The target is the N-terminal part of a P22-like tailspike from an uncultured Caudovirales phage, and the sequence shown may be one domain of it. In phage P22 itself, this end of the tailspike attaches the spike to the virus particle.

Target sequence: MSALSVEPPYPAFADADGQPLEDGYIWIGTVNLNPITNPIVAYWDDALTITAVQPIRTSGGYPVYQGTPSRIYTNSDYSIQVQNKNATVVYTSLNGNAFPGSAGNLFANATGTGTQTVFSVAFVPSLIYINGVYQNQNTYTLAGGNVTFSQAPPFNSIIEFVF

The site is a patch where strands meet loops. The strands contribute Tyr25, Trp27, Arg57, Gln81 and Gln83. The loops contribute Asn34 to Thr37, Pro39, Thr51, Val53 to Pro55, Lys85 to Ala87, and Val89. It is therefore a mixed surface: aromatic rings and prolines, a positive charge at Arg57, and amide side chains toward one side.

The binder is an 85-residue minibinder that meets this patch mainly with its strands.

Starting design: DILKKLFSEIEGIEFIEERPLNEKNILYEFKDKEKGYDYYVVHLPDEKKAFIVKKKDGIEKDFLLEDVDENNPDKIEERIKEVLK

Structure prediction before any mutation:
Amino acid sequence: MSALSVEPPYPAFADADGQPLEDGYIWIGTVNLNPITNPIVAYWDDALTITAVQPIRTSGGYPVYQGTPSRIYTNSDYSIQVQNKNATVVYTSLNGNAFPGSAGNLFANATGTGTQTVFSVAFVPSLIYINGVYQNQNTYTLAGGNVTFSQAPPFNSIIEFVF
Amino acid sequence: DILKKLFSEIEGIEFIEERPLNEKNILYEFKDKEKGYDYYVVHLPDEKKAFIVKKKDGIEKDFLLEDVDENNPDKIEERIKEVLK
């Protein structure tokens, strides 16, 4: 899958009537818990260096950081609650990261043992990373529902199969 | 904090915990042992607002309090009593 999707640059939030959410409240919290009372750290940047004070406010339907439409980042799964200016819930999710995505962006993880070279996979991976390091495709073979590495992934390493 | 004081002064309401949620906002937890409610009060001092989550048996109800500052104690107390109903 080589196509790139065109995405809006910022998330857009609507009220219950479909109008841009103005002066809303966005709460981001621990998966399966009420985010108002169980917040997690959210960020304004993809490097996760600029923390977002919650509740995150909206203007013109967009989350705002210092008056500017911005994108919200987390380093984990999360719950979310969105409220209008009167604190009426617009929508909520106990796991906001559970959106049905493109079928082409599935992931599976395995743990390296330091000795195991053969790993069973449900699909043929397009890319493999070990501890975030891209593995050149000539360092492993794919056959019969298995990935076979030329050298065993290190003990406790995180192997990520991107499908 | 006016919210902590007013909630703590109500008969039957027990203060459980206070913790910062972030550098600006504070959560207070109270319990009504007789009625079995838990109250989570999130104070937003810069906005002079508070969010109250009232919880019993896994059911939660949210309330917004506006004009939360020390100059409005009677108004805040009236709103709190409505939440406690």

Nothing here is measured. The structures are predicted, and each effect is inferred by comparing how a structure prediction model scores the interfaces. Each round starts from the working design, the best one so far.

## Round 1: L44K

Leu44 sits on the binder's third strand, where its nonpolar side chain rests against the target's Pro55. The substitution puts a long, positively charged lysine there.

L44K is predicted to diminish binding severely, and the working design keeps Leu44. The model no longer places the complex with confidence, so no new contacts can be read. A likely reason is that a charged group is a poor replacement for a nonpolar one against proline.

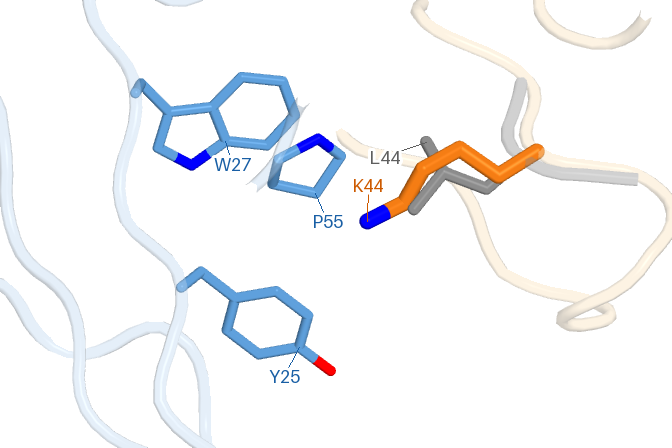
Close-up of L44K laid onto the earlier design's pose, with the old side chain in gray, the new one in orange and the target's Tyr25, Trp27 and Pro55 in blue. These views use one predicted model apiece and draw its polar contacts as dashes; the text counts only contacts that most of the models share.

## Round 2: E47H/E60R

This round changes two glutamates together. Glu47, in the loop between strands 3 and 4, forms a salt bridge with the target's Arg57. Glu60, on strand 5, hydrogen-bonds to the target's Asn34 and lies against it.

The modelled interaction becomes much weaker, and neither substitution is kept. Again the predicted pose is too uncertain to show what His47 or Arg60 would touch. Losing negative charge opposite Arg57 probably hurts, but the pair can't be separated here.

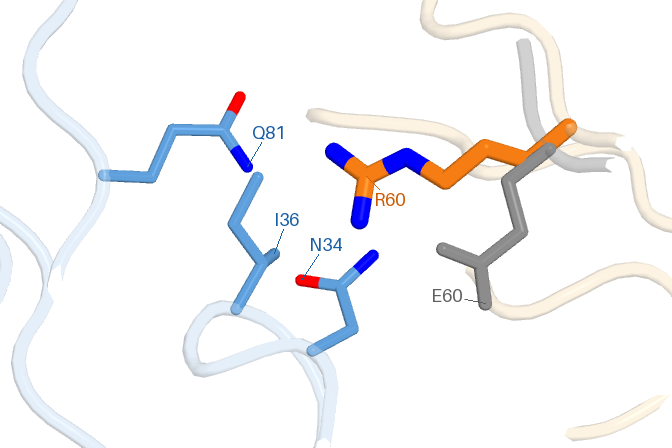
Close-up of E60R laid onto the earlier design's pose, with the target's Asn34, Ile36 and Gln81.

## Round 3: L64F

Leu64, on strand 5, packs against the target's Asn86 and Ala87. The substitution exchanges its branched aliphatic side chain for an aromatic ring.

Predicted affinity rises, and L64F joins the working design. Phe64 covers the same Asn86 and Ala87, so the contacts themselves change little. The larger nonpolar surface of phenylalanine may simply fill this spot better.

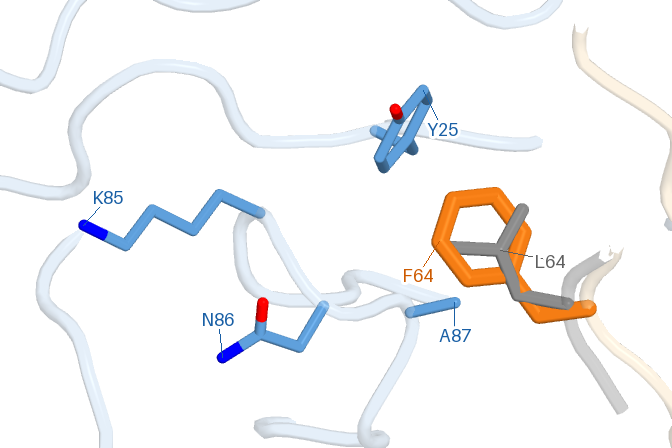
Close-up of L64F, with the target's Tyr25, Lys85, Asn86 and Ala87.

## Round 4: K48N/D62Q

Lys48, on strand 4, has no steady contact with the target. Asp62, on strand 5, only grazes the target's Gln81. Together the substitutions remove one positive and one negative charge, leaving an amide at each position.

The pair is predicted to boost binding strongly, and both changes are carried forward. Asn48 still touches nothing on the target, whereas Gln62 now hydrogen-bonds to Asn34 and Gln81. The contacts point to Gln62, whose neutral, polar side chain is a natural partner for the target's amides, though this round alone doesn't prove the split.

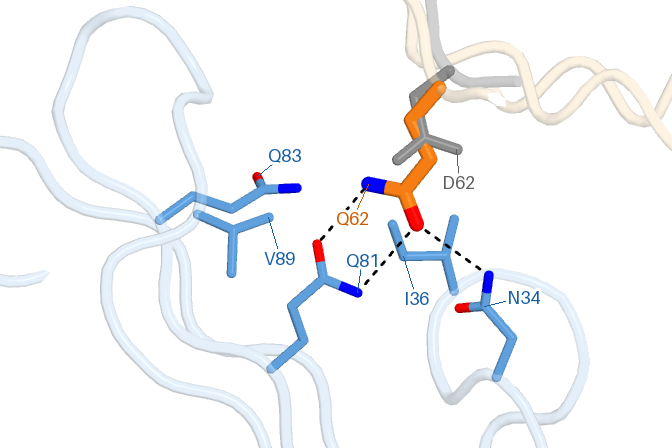
Close-up of D62Q, with the target's Asn34, Ile36, Gln81, Gln83 and Val89.

## Round 5: N22D

Asn22, on strand 1, uses its side chain to hydrogen-bond to the backbone of the target's Gln54. Aspartate is nearly the same size but carries a negative charge.

The modelled interaction gets weaker, so Asn22 stays. Asp22 keeps the hydrogen bond to Gln54 and also rests on the target's Val53. Elsewhere, the binder's Glu23 and Lys24 lose their packing on that valine, and Gln62 loses its hydrogen bond to Asn34. The added charge may be unwelcome, but the local contacts don't settle the matter.

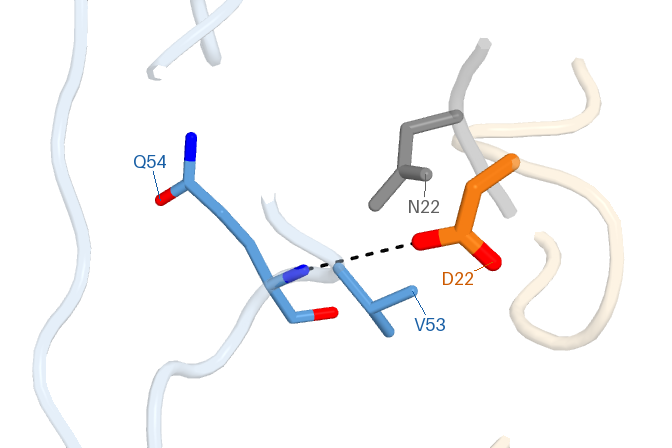
Close-up of N22D, with the target's Val53 and Gln54.

## Round 6: E60Y

Glu60 comes up again, this time alone. In the working design it hydrogen-bonds to the target's Asn34 and packs on it. Tyrosine would replace its charge with a bulky aromatic ring.

Predicted affinity falls sharply, and Glu60 remains. Tyr60 packs on Asn34 and Thr37, but the hydrogen bond to Asn34 is gone. Around it, the binder's Leu27 gains contact with Pro39, while Phe51 loses Gln83 and both Glu23 and Lys24 lose Val53. Extra aromatic surface evidently doesn't make up for the lost polar contact in the model.

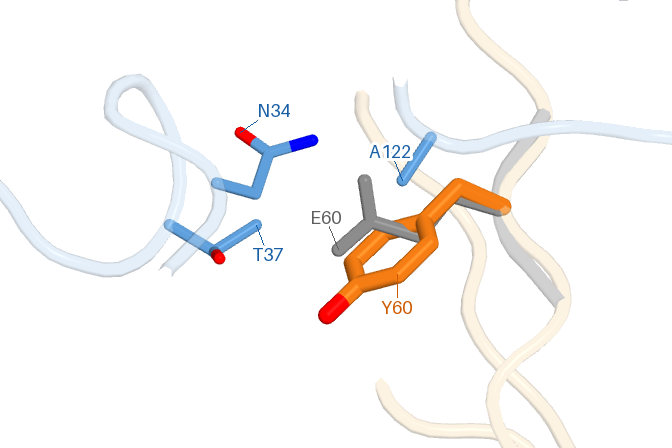
Close-up of E60Y, with the old binder laid onto the new pose and the target's Asn34, Thr37 and Ala122.

## Round 7: L21H

Leu21, on strand 1, packs on the target's Pro39. Histidine brings a ring that can also take part in hydrogen bonds.

The prediction barely moves, and Leu21 is retained. His21 reaches Trp27 as well as Pro39, and its side chain hydrogen-bonds to the backbone of Ile36; the binder's Leu27 also gains packing on Thr37. Why these additions bring no predicted benefit isn't clear from the contacts.

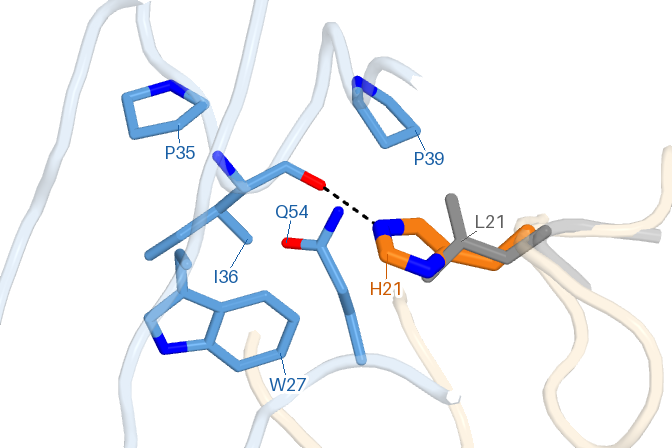
Close-up of L21H, with the old binder laid onto the new pose and the target's Trp27, Pro35, Ile36, Pro39 and Gln54.

## Round 8: E47M

Glu47 is now changed by itself. Its salt bridge with the target's Arg57 is at stake, since methionine is flexible and uncharged.

This substitution is predicted to diminish binding, and Glu47 stays in place. Met47 makes only slight contact with Tyr25 and Arg57. Some packing also disappears elsewhere: Val42 from Trp27, the binder's Val53 from Ile36, and Glu60 from Asn34, against a gain between Leu27 and Thr37. The simplest inference is that Arg57 misses its opposite charge.

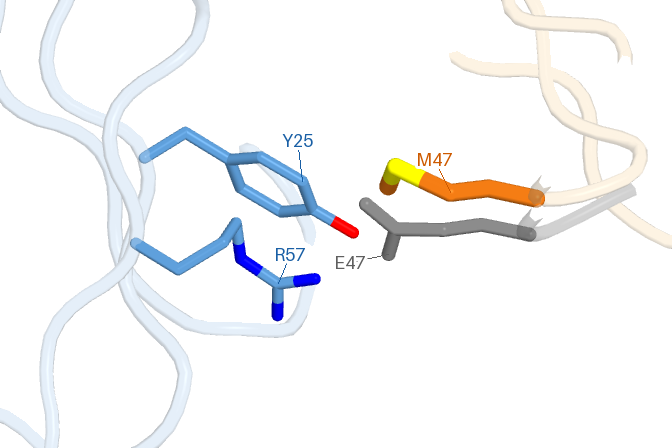
Close-up of E47M, with the target's Tyr25 and Arg57.

## Round 9: L21Y

Position 21 returns, with Leu21 still resting on the target's Pro39. Tyrosine offers a larger aromatic ring and a hydroxyl group.

The modelled interaction gets stronger, and L21Y enters the working design. Tyr21 packs on Trp27, Ile36, Pro39 and Gln54, and its side chain hydrogen-bonds to the backbone of Ile36. Its size and aromatic character probably suit this stretch of proline, tryptophan and isoleucine.

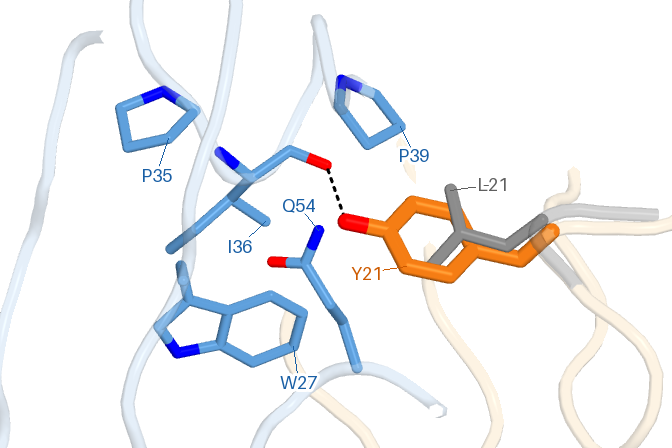
Close-up of L21Y, with the target's Trp27, Pro35, Ile36, Pro39 and Gln54.

## Round 10: Y21S

The newly placed Tyr21 is itself replaced, by serine. That keeps a hydroxyl but removes the ring that spans Trp27, Ile36, Pro39 and Gln54.

Predicted affinity falls, so Tyr21 is kept. Ser21 makes only marginal contact with Pro39, and the hydrogen bond to Ile36 is lost; a new contact between Leu27 and Thr37 doesn't compensate. Serine is probably too small to cover this surface.

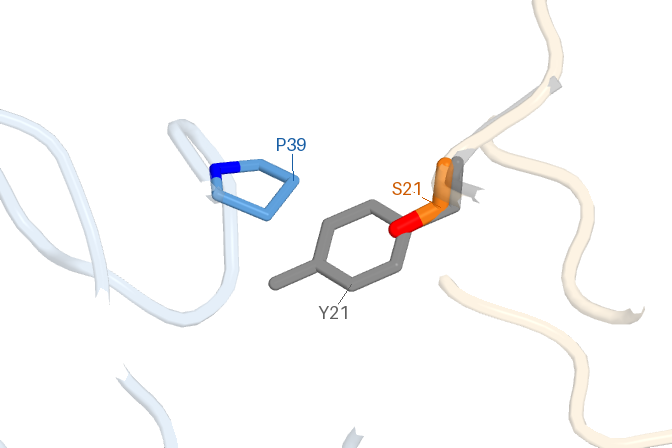
Close-up of Y21S, with the old binder laid onto the new pose and the target's Pro39.

## Round 11: V53G/Q62F

The binder's Val53, on strand 4, packs on the target's Ile36 and Thr37. Gln62 hydrogen-bonds to Asn34 and Gln81. One substitution strips away a side chain, while the other replaces an amide with a nonpolar ring.

Binding is predicted to drop steeply, and neither change is adopted. Gly53 has no steady target contact. Phe62 takes over packing on Ile36 and Thr37 but gives up the hydrogen bonds, and Asn22 gains contact with the target's Val53. Both losses plausibly matter, and their shares can't be told apart.

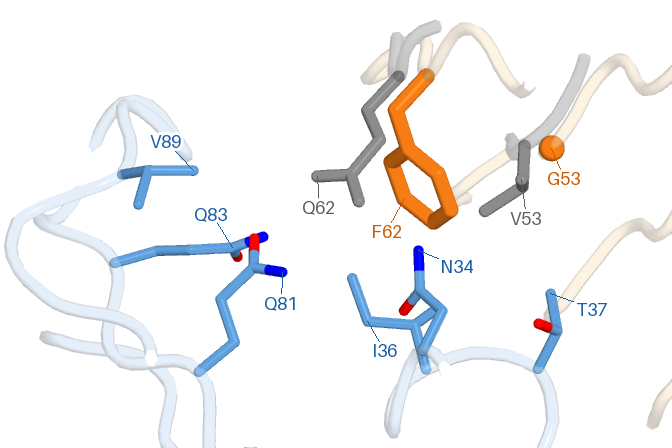
Close-up of Q62F and V53G, with the target's Asn34, Ile36, Thr37, Gln81, Gln83 and Val89.

## Round 12: E47L

Here Glu47, still paired with the target's Arg57, gives way to leucine, another uncharged, nonpolar residue.

The modelled interaction weakens, and Glu47 stays. Leu47 only brushes Tyr25 and Arg57. Nearby, Asn22 picks up the target's Val53 as Lys24 lets go of it. As with methionine, the missing negative charge is the likeliest reason.

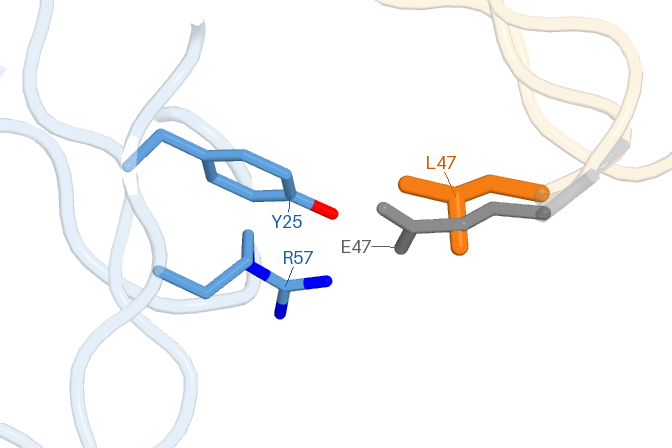
Close-up of E47L, with the target's Tyr25 and Arg57.

## Round 13: F64Y

In the working design, Phe64 packs on the target's Tyr25, Asn86 and Ala87. Tyrosine keeps the ring and adds a hydroxyl.

The change is predicted to diminish binding, and Phe64 is retained. Tyr64 still packs on Asn86 and Ala87 but loses Tyr25. The added polar group may fit poorly in this mostly nonpolar contact.

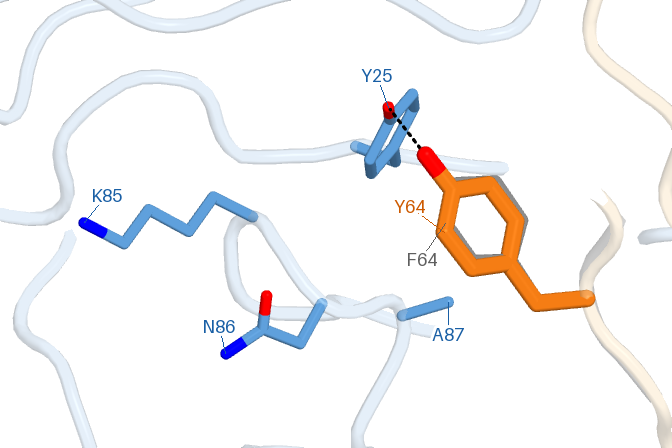
Close-up of F64Y, with the old binder laid onto the new pose and the target's Tyr25, Lys85, Asn86 and Ala87.

## Round 14: K24H/F64W

Lys24, in the loop between strands 1 and 2, packs on the target's Val53, and Phe64 covers Tyr25, Asn86 and Ala87. Histidine and the still larger tryptophan take their places.

Predicted affinity declines, and both original residues stay. His24 keeps its contact with Val53, though neighbouring Glu23 loses its own. Trp64 holds Asn86 and Ala87 but not Tyr25. Tryptophan may be too bulky here, although the paired change leaves that open.

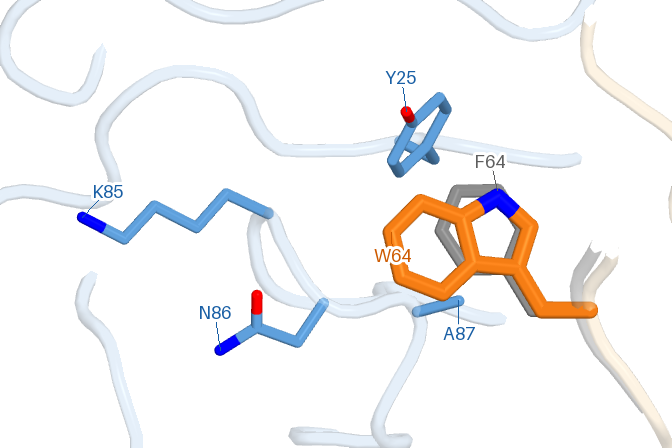
Close-up of F64W, with the old binder laid onto the new pose and the target's Tyr25, Lys85, Asn86 and Ala87.

## Round 15: N48R

Asn48, on strand 4, has no steady contact with the target. Arginine is much longer and positively charged.

Binding is predicted to stay about the same, and Asn48 remains. Arg48 finds no steady partner either, which fits a position outside the working interface.

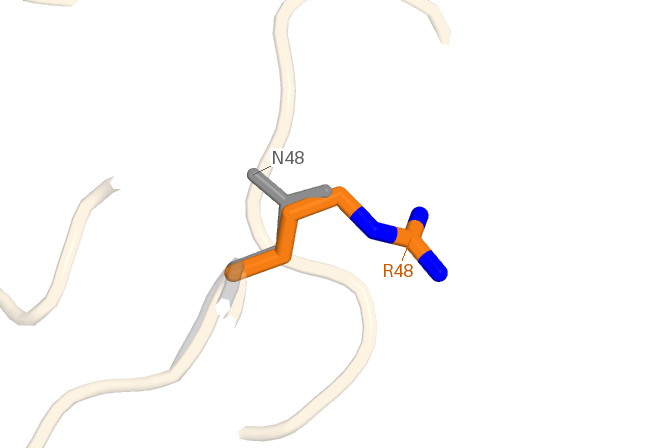
Close-up of N48R, with the old binder laid onto the new pose and no target residue close enough to be drawn.

## Round 16: Y40F

Tyr40, on strand 3, packs on the target's Thr37. Phenylalanine keeps the ring and drops the hydroxyl.

The prediction is essentially unchanged, and Tyr40 stays. Phe40 packs on Thr37 just as before, suggesting that the ring matters more than the hydroxyl.

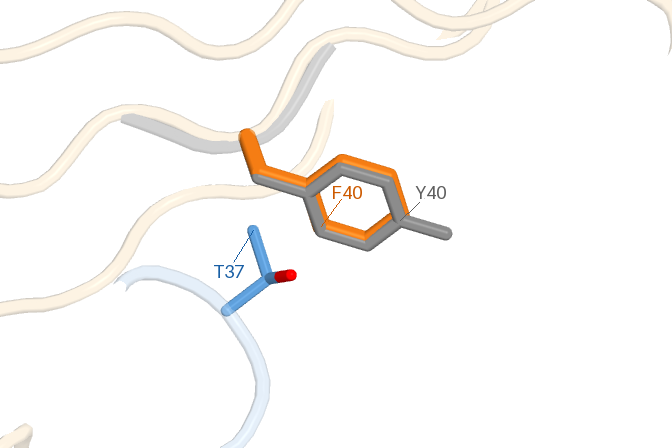
Close-up of Y40F, with the target's Thr37.

## The final design

The best design is the one reached in round 9, carrying L21Y, K48N, D62Q and L64F. Its predicted binding is far stronger than the starting design's, and its modelled interface is confident.

Final design: DILKKLFSEIEGIEFIEERPYNEKNILYEFKDKEKGYDYYVVHLPDENKAFIVKKKDGIEKQFFLEDVDENNPDKIEERIKEVLK

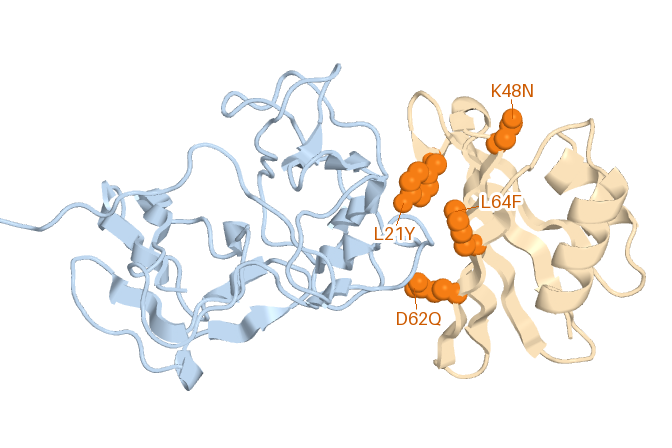
The whole final complex, with the target in pale blue, the binder in pale orange and the side chains that differ from the start as orange spheres.

## What this target wants from a binder

The predictions favor a large aromatic residue at binder position 21, against Trp27, Ile36 and Pro39. Tyrosine does better than leucine or serine, while histidine only matches leucine. At position 64, beside Tyr25, Asn86 and Ala87, they favor phenylalanine: leucine and tyrosine each fare worse, and tryptophan does too, though only alongside K24H.

Charge and polarity need to be matched to place. Glutamate at 47 should face Arg57, since methionine and leucine both weaken the prediction. Glutamate at 60 suits Asn34 better than tyrosine does. Glutamine at 62 appears to suit Asn34 and Gln81, although both tests there came with a second substitution. Asparagine at 22 is preferred to aspartate opposite the Gln54 backbone.

Leucine at 44 should stay nonpolar against Pro55, with lysine the only alternative tried. Valine at 53 probably helps by covering Ile36 and Thr37, but it was changed only together with Gln62. Position 40 accepts tyrosine or phenylalanine, and position 48 seems to matter little.

The things to avoid are a charge against the proline surface, an uncharged residue opposite Arg57, and aromatic bulk that costs a hydrogen bond at the amide-rich edge. More contacts alone are no guarantee of a better prediction, as L21H shows.